Substitutions in a minibinder against a FeoA-like protein

The target is the ferrous iron transporter FeoA-like domain-containing protein from the Terrabacteria group.

Target sequence: MTLDELPRSGRAMVTGLDASGAARRRLMDLGVLPGVEVTAEGTSPLGDPTAYRVRDTVIALRRVQARGIHVVLWGER

Starting binder sequence: QREQERREAREQMRAVLAAMSEAEREWLRRLLDRLARRAEEERRRGEAPRIKAVRIYSPEDANGNPLPDAEDAGLSPAEVQAVLQ

Predicted starting complex, target first:
């Protein structure tokens, strides 16, 4: 699944990024790396952007970036 | 000189915020208030705040210019809140 599909308060682990070059480097600089846990903190009433927590940082991402970030649900029950 | 780097980071944040709509900025204000309340609760429990930075992924500013590709630490929630006000 992609990060933009993560429901509010959902937890996921990043598995891969579609972006290449500078865009990929930018996401990785923000802490979006394979193996990192991401939590959805909430979405703007307009549906974009969405706040995600990555480690000790909250990052506002838009759907166009989030749909390029692949995740698996963390601690599925 | 570290103070100058902090001023540059705040200026960059202002440019990113200017590219947001008013509705998006209002949502961000509410998000920052929520994070500040969490930090207050953490402090009352004798804990370090869990969230140390807020970053906004924006590949371009309001004028369409590319933003710098910086590795500097993001501004704290309180610092972003101050820039937003």

All structures and binding outcomes here are computed, not measured.

1. Changing binder Lys52 to Arg, Ala53 to Ser and Ala82 to Glu leaves predicted affinity about the same. Arg52 adds a salt bridge to target Asp56, Ser53 trades packing against target Thr57 for a hydrogen bond, and both keep their backbone hydrogen bonds. Position 82, in helix 3, makes no lasting target contact either way. The starting design remains the parent, which is replaced only when a mutant outperforms it.

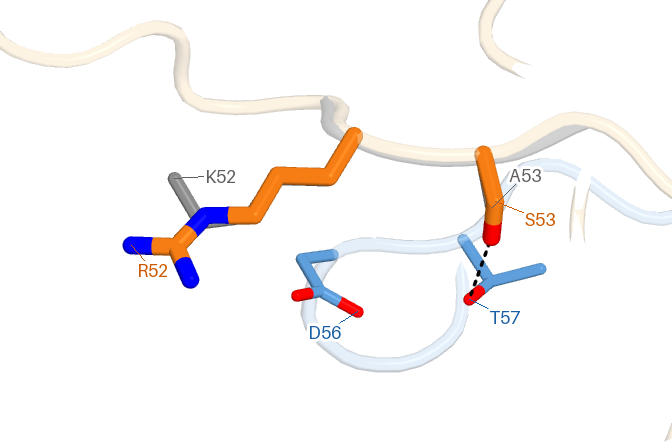
Ala53 to Ser and Lys52 to Arg beside target Asp56 and Thr57, with old side chains gray, new ones orange and target residues blue. These views use one predicted model apiece and draw its polar contacts as dashes; the text goes by what most predictions agree on, which may be fewer bonds.

2. With Leu35 to Ile, Ile51 to Phe and Arg55 to Glu, the mutant is far less likely to bind, by the model. In the parent, Leu35 of helix 2 and loop residue Ile51 cover target Val58, while strand residue Arg55 lies against target Leu30 and Thr57. The mutant cannot be placed reliably, so disturbed packing and repulsion of Glu55 by target Asp29 are only possibilities.

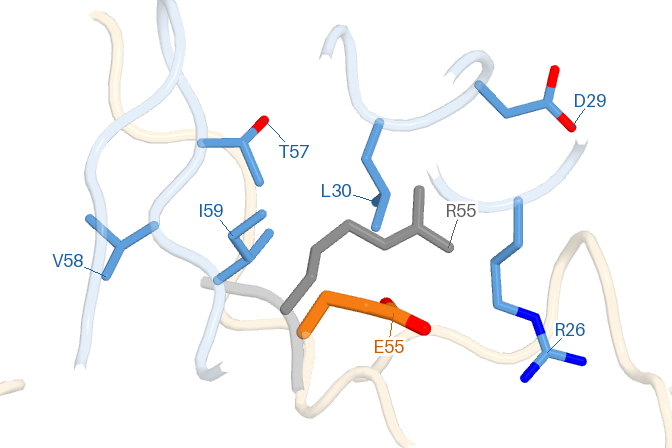
Arg55 to Glu, with target Asp29, Leu30, Thr57 and Val58.

3. The mutant carrying Trp27 to Phe, Ile51 to Leu and Glu71 to Pro underperforms in silico. The smaller ring on helix 2 picks up target Gly42 but gives up target Pro45, Thr50, Ala51 and Ala60. Leu51 shifts from target Arg53 to Thr57, and Pro71 removes a negative charge near target Asp29. Losing the broad indole surface plausibly outweighs that relief, although the substitutions are not tested separately.

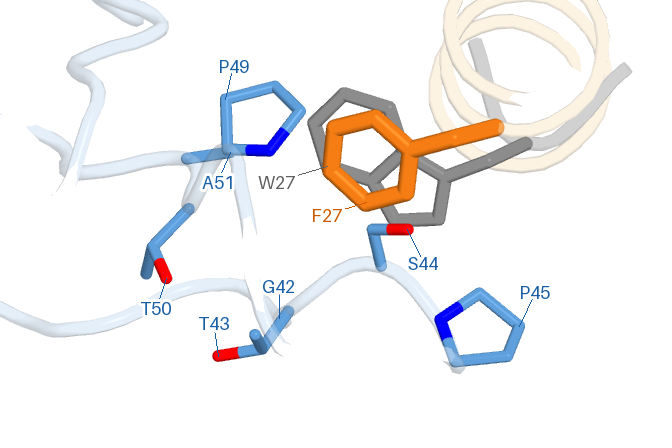
Trp27 to Phe among target Thr43, Ser44, Pro45, Pro49 and Ala51.

4. Predicted affinity decreases sharply with Arg30 to Pro, Arg34 to Asp and Lys52 to Gln. The parent's Arg34 hydrogen bonds to the backbone of target Glu41, and its Lys52 rests on target Asp56. Arg30 has no stable target contact, but proline there could break helix 2. No dependable complex emerges to check that idea.

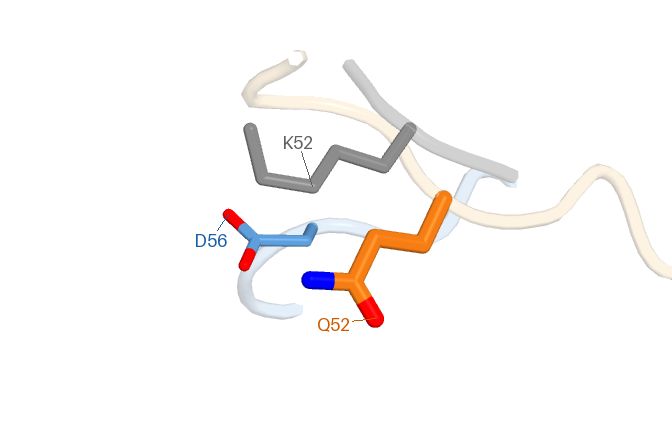
Lys52 to Gln next to target Asp56.

5. Arg50 to His with Arg55 to Phe is inferior by the score. His50 removes a positive loop charge near target Arg53 but only grazes the surface. Phe55 keeps the backbone hydrogen bonds and the contact with target Leu30, yet both it and binder Ala53 lose their packing on target Thr57. A rigid ring may fit this spot less well than arginine's flexible chain.

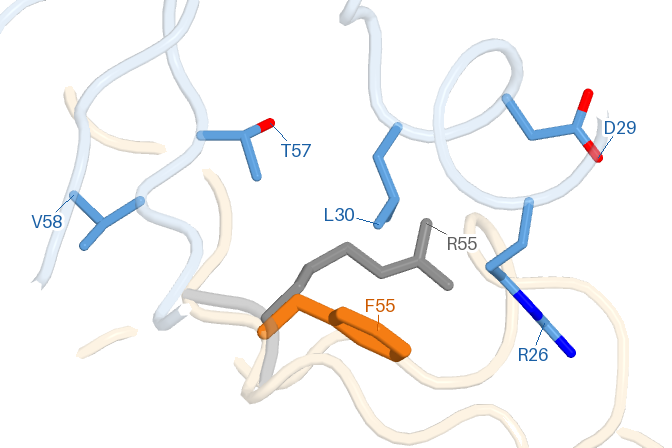
Arg55 to Phe near target Asp29, Leu30 and Thr57.

6. Ala53 to Glu and Asp69 to Trp give a mutant that ties with the parent in silico. Glu53 keeps the strand pairing and the packing on target Thr57, adding a hydrogen bond to it. In the loop, Trp69 leans on target Arg26 and removes an acid near target Asp29, while binder Ala23 loses touch with target Leu46. The apparent gains bring no net benefit, and neither substitution is kept.

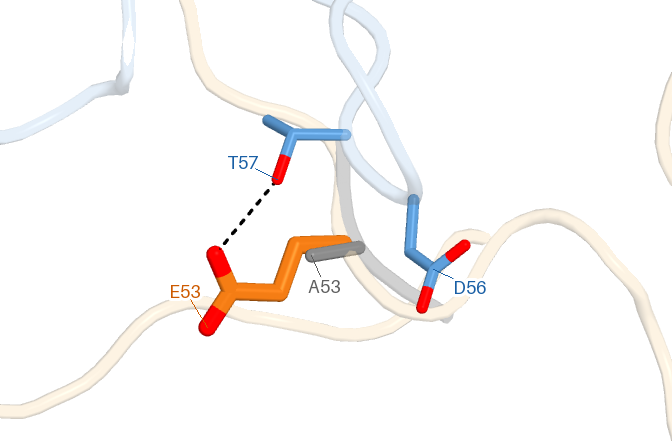
Ala53 to Glu alongside target Asp56 and Thr57.

7. Ala53 to Gly plus Ser76 to Leu is far inferior by the score, with no trustworthy binding geometry. The parent's Ala53 pairs its backbone with target Asp56 and Val58, whereas loop residue Ser76 has no regular partner on the target. Since mutants with Ser or Glu at 53 hold level, glycine's flexibility may be loosening the strand, though Leu76 could also be responsible.

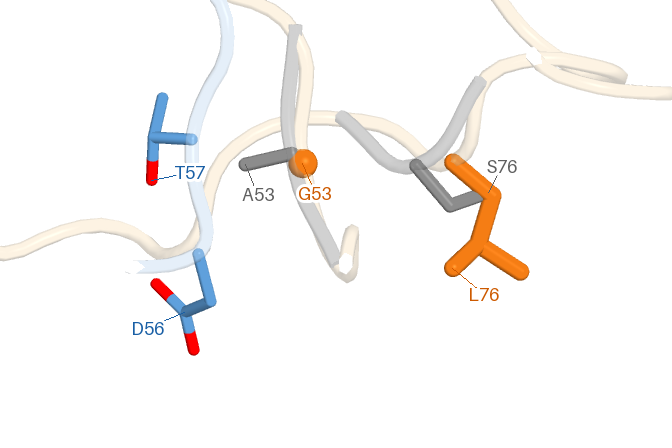
Ala53 to Gly and Ser76 to Leu, shown with target Asp56 and Thr57.

8. Combining Lys52 to Pro with Ile56 to Val makes binding much less likely, by the model, and leaves the binder's placement uncertain. Lys52 normally shares a backbone hydrogen bond with target Asp56, and Ile56 sits on target Ala60. Proline lacks an amide hydrogen and restricts the backbone, so it could spoil the entry into the strand. Valine also offers less packing surface.

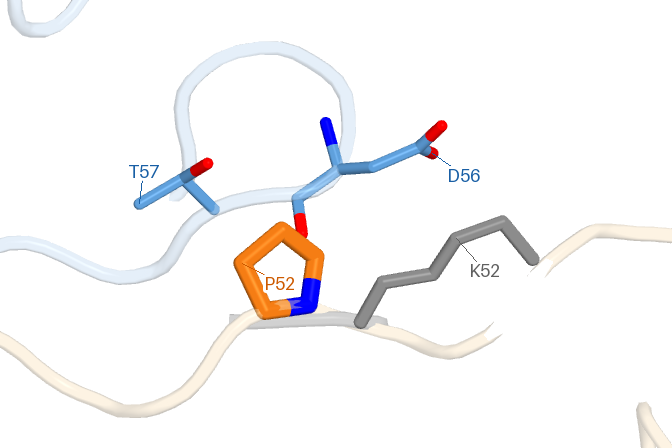
Lys52 to Pro opposite target Asp56 and Thr57.

9. Arg50 to Glu, Ile51 to Phe and Asp69 to Tyr together underperform badly in silico. On paper they relieve like-charge pairings with target Arg53 and Asp29, but no credible complex results. Phe51 also appears in mutant 2, which hints that a ring is too bulky where isoleucine fits against target Arg53 and Val58.

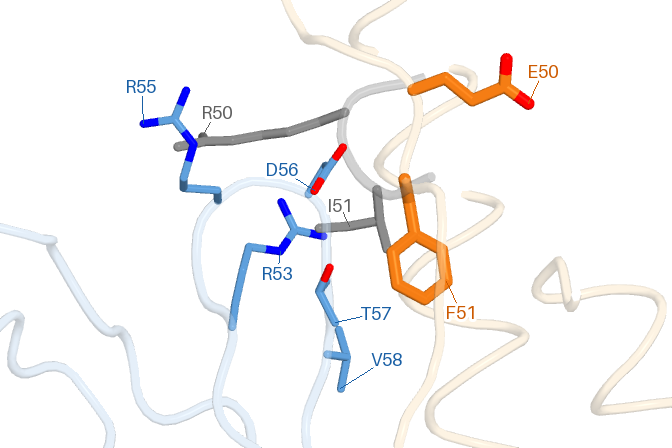
Ile51 to Phe and Arg50 to Glu, with target Arg53, Asp56 and Val58.

10. For Ala23 to Lys, Ile51 to Arg and Ile56 to Val, predicted affinity decreases steeply. The original residues touch target Leu46, Arg53 with Val58, and Ala60, respectively. Arg51 would put a positive charge beside target Arg53, and Lys23 would put one against a hydrophobic side chain. Without a reliable pose, the blame cannot be divided.

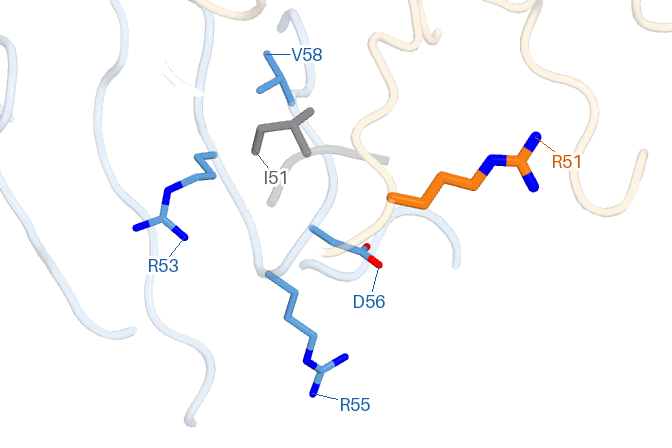
Ile51 to Arg, overlaid on the parent's pose, near target Arg53, Asp56 and Val58.

11. The mutant with Glu24 to Asp and Lys52 to Arg is less likely to bind, by the model. Asp24, on helix 2, retains the salt bridge to target Arg62 but no longer packs against target Pro49. Arg52 makes the same contacts as lysine. This suggests that glutamate's extra methylene matters even when the charge is preserved.

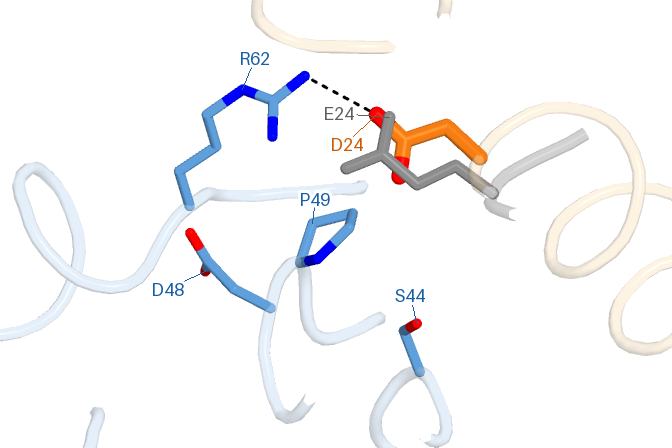
Glu24 to Asp amid target Ser44, Asp48, Pro49 and Arg62.

12. Arg38 to Lys, Ile56 to Pro and Tyr57 to Phe produce a mutant that is greatly inferior by the score. In the parent, Arg38 forms a salt bridge with target Glu41, and Tyr57 nestles among target Arg26, Leu27, Leu30, Leu61 and Gln65. Proline within the pairing strand is a natural suspect, but the mutant has no settled pose to confirm it.

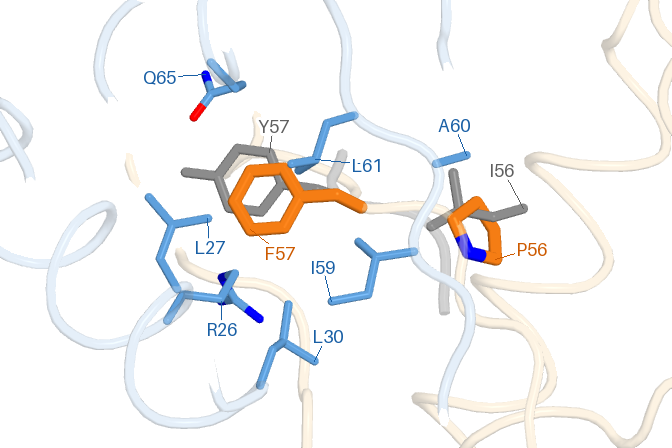
Tyr57 to Phe and Ile56 to Pro, with target Leu27, Leu30, Ala60, Leu61 and Gln65.

13. With Lys52 to Arg and Ser58 to Gln, predicted affinity increases. Arg52 preserves the contacts with target Asp56, while Gln58 hydrogen bonds to target Arg62 from a loop position where serine had no steady partner. Binder Pro59 and the Leu67 backbone also engage target Arg26. Glutamine's longer reach is a plausible explanation, though it is never tested alone. This mutant becomes the parent.

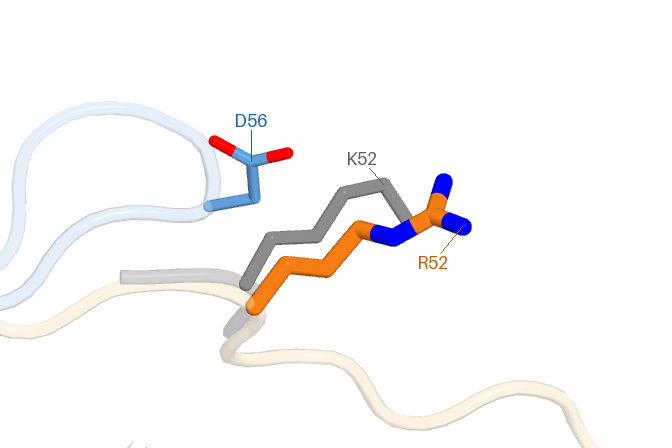
Lys52 to Arg beside target Asp56.

14. Arg50 to Glu, Ala53 to Ser and Arg55 to His underperform the new parent in silico. Glu50 gains a salt bridge to target Arg53, and Ser53 hydrogen bonds to target Thr57. However, His55 lacks the hydrogen bond that Arg55 makes in this parent to the backbone of target Asp29. Binder Tyr57 also loses target Leu30, and binder Pro59 and Leu67 release target Arg26. Those losses seem to outweigh the new charge pair.

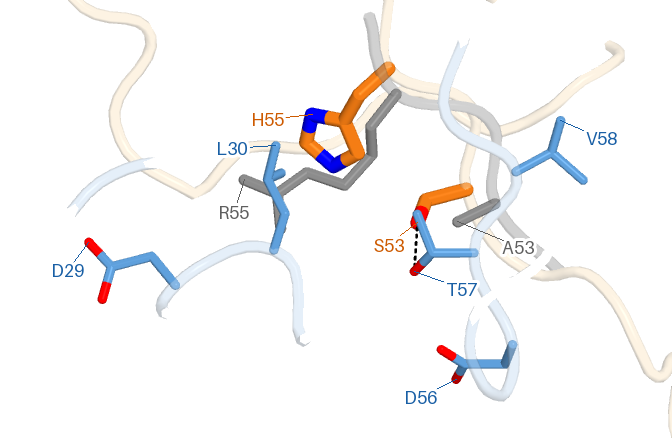
Arg55 to His and Ala53 to Ser facing target Asp29, Leu30, Asp56, Thr57 and Val58.

15. Leu35 to Tyr, Arg52 to Lys and Arg55 to Phe leave the mutant inferior by the score. Tyr35 hydrogen bonds to target Glu41 and Lys52 forms a salt bridge with target Asp56, but Phe55 cannot bond to the target Asp29 backbone. Binder Arg38, Trp27 and Leu31 lose their contacts with target Glu41, Ala60 and Ala51, respectively, perhaps because the larger tyrosine nudges helix 2.

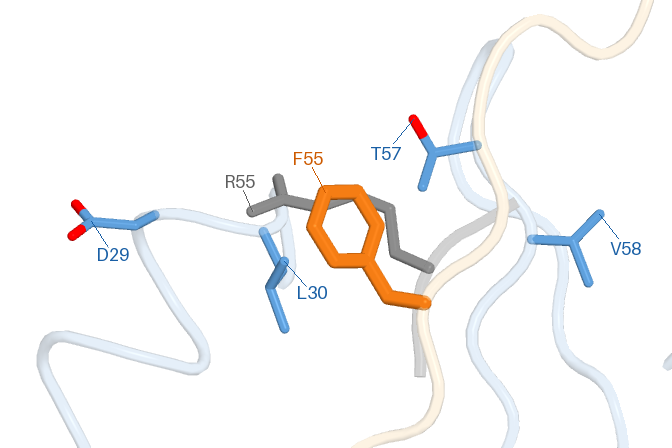
Arg55 to Phe against target Asp29, Leu30, Thr57 and Val58.

16. After Trp27 to Phe, Arg52 to Pro and Arg55 to Ile, binding is far less likely, by the model, and no convincing complex forms. The substitutions shrink the ring lying on target Pro49 and Ala51, constrain the backbone opposite target Asp56, and remove the hydrogen bond donor to target Asp29. Phe27 and Pro52 both occur in earlier losing mutants, so several costs may add up.

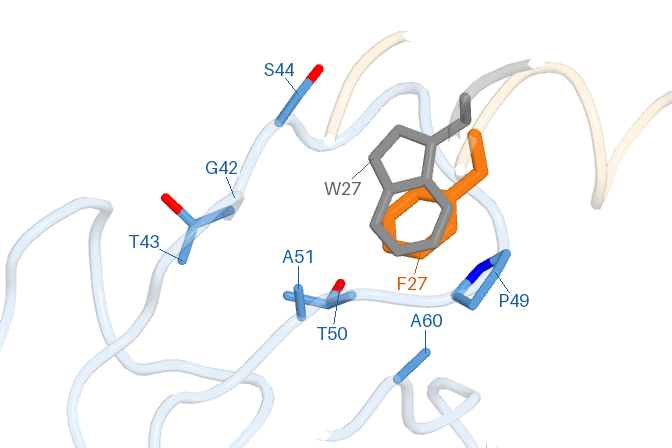
Trp27 to Phe, with target Ser44, Pro49, Thr50, Ala51 and Ala60.

17. The mutant carrying Pro59 to Asp, Ala70 to Pro and Glu71 to Gly outperforms the parent in silico. Pro70 packs against target Arg26, Asp29 and Leu30, where alanine made no consistent contact. Asp59 maintains the packing on target Arg26 with a complementary charge, and Gly71 only brushes target Asp29, against which glutamate had rested. Added packing and reduced repulsion may both contribute, and all three loop substitutions are kept.

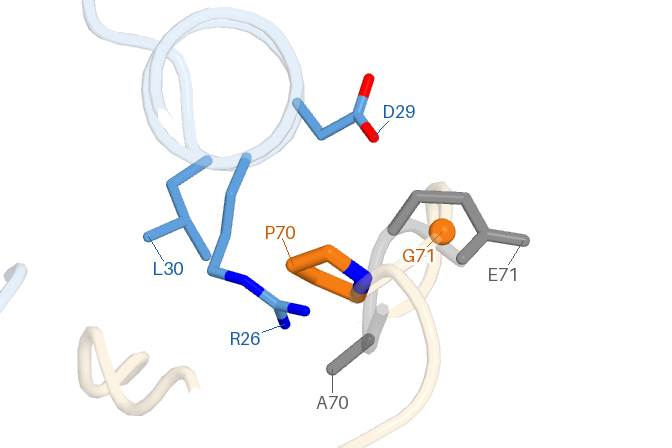
Ala70 to Pro and Glu71 to Gly by target Arg26, Asp29 and Leu30.

Mutant 17 is the best design overall, with predicted affinity far above the start. It carries Lys52 to Arg, Ser58 to Gln, Pro59 to Asp, Ala70 to Pro and Glu71 to Gly.

Final binder sequence: QREQERREAREQMRAVLAAMSEAEREWLRRLLDRLARRAEEERRRGEAPRIRAVRIYQDEDANGNPLPDPGDAGLSPAEVQAVLQ

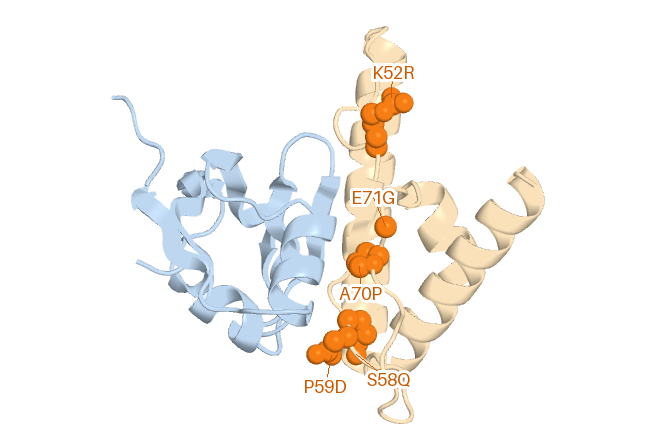
The whole final complex, target pale blue and binder pale orange, with side chains that differ from the start as orange spheres.

The predictions favor a binder whose residues 52 to 57 pair, backbone to backbone, with target Asp56, Val58 and Ala60. Along that stretch, Lys or Arg suits position 52, and Ala, Ser or Glu appears tolerated at 53. Arg55 supplies both packing and a hydrogen bond, Ile56 covers target Ala60, and Tyr57 fills a leucine-rich patch. Just before the strand, the preferred designs keep the branched aliphatic Ile51 on target Val58.

On helix 2, the favored designs have a long acidic side chain at 24 for target Pro49 and Arg62, a broad tryptophan at 27, leucines at 31 and 35, and Arg38 opposite target Glu41. The predicted gains come with changes in the loops: a longer polar residue at 58 reaching target Arg62, an acid at 59 near target Arg26, proline packing at 70, and less negative charge beside target Asp29.

The predictions disfavor mutants with proline in helix 2 or at 52 or 56, glycine at 53, an aromatic or charged residue at 51, smaller side chains at 24, 27 or 56, or any tested replacement of Arg55. Because the substitutions always come in groups, each of these preferences is an inference. Taken together, the predictions favor preserving the strand pairing and helix packing while extending loop contacts toward target Arg26, Leu30 and Arg62.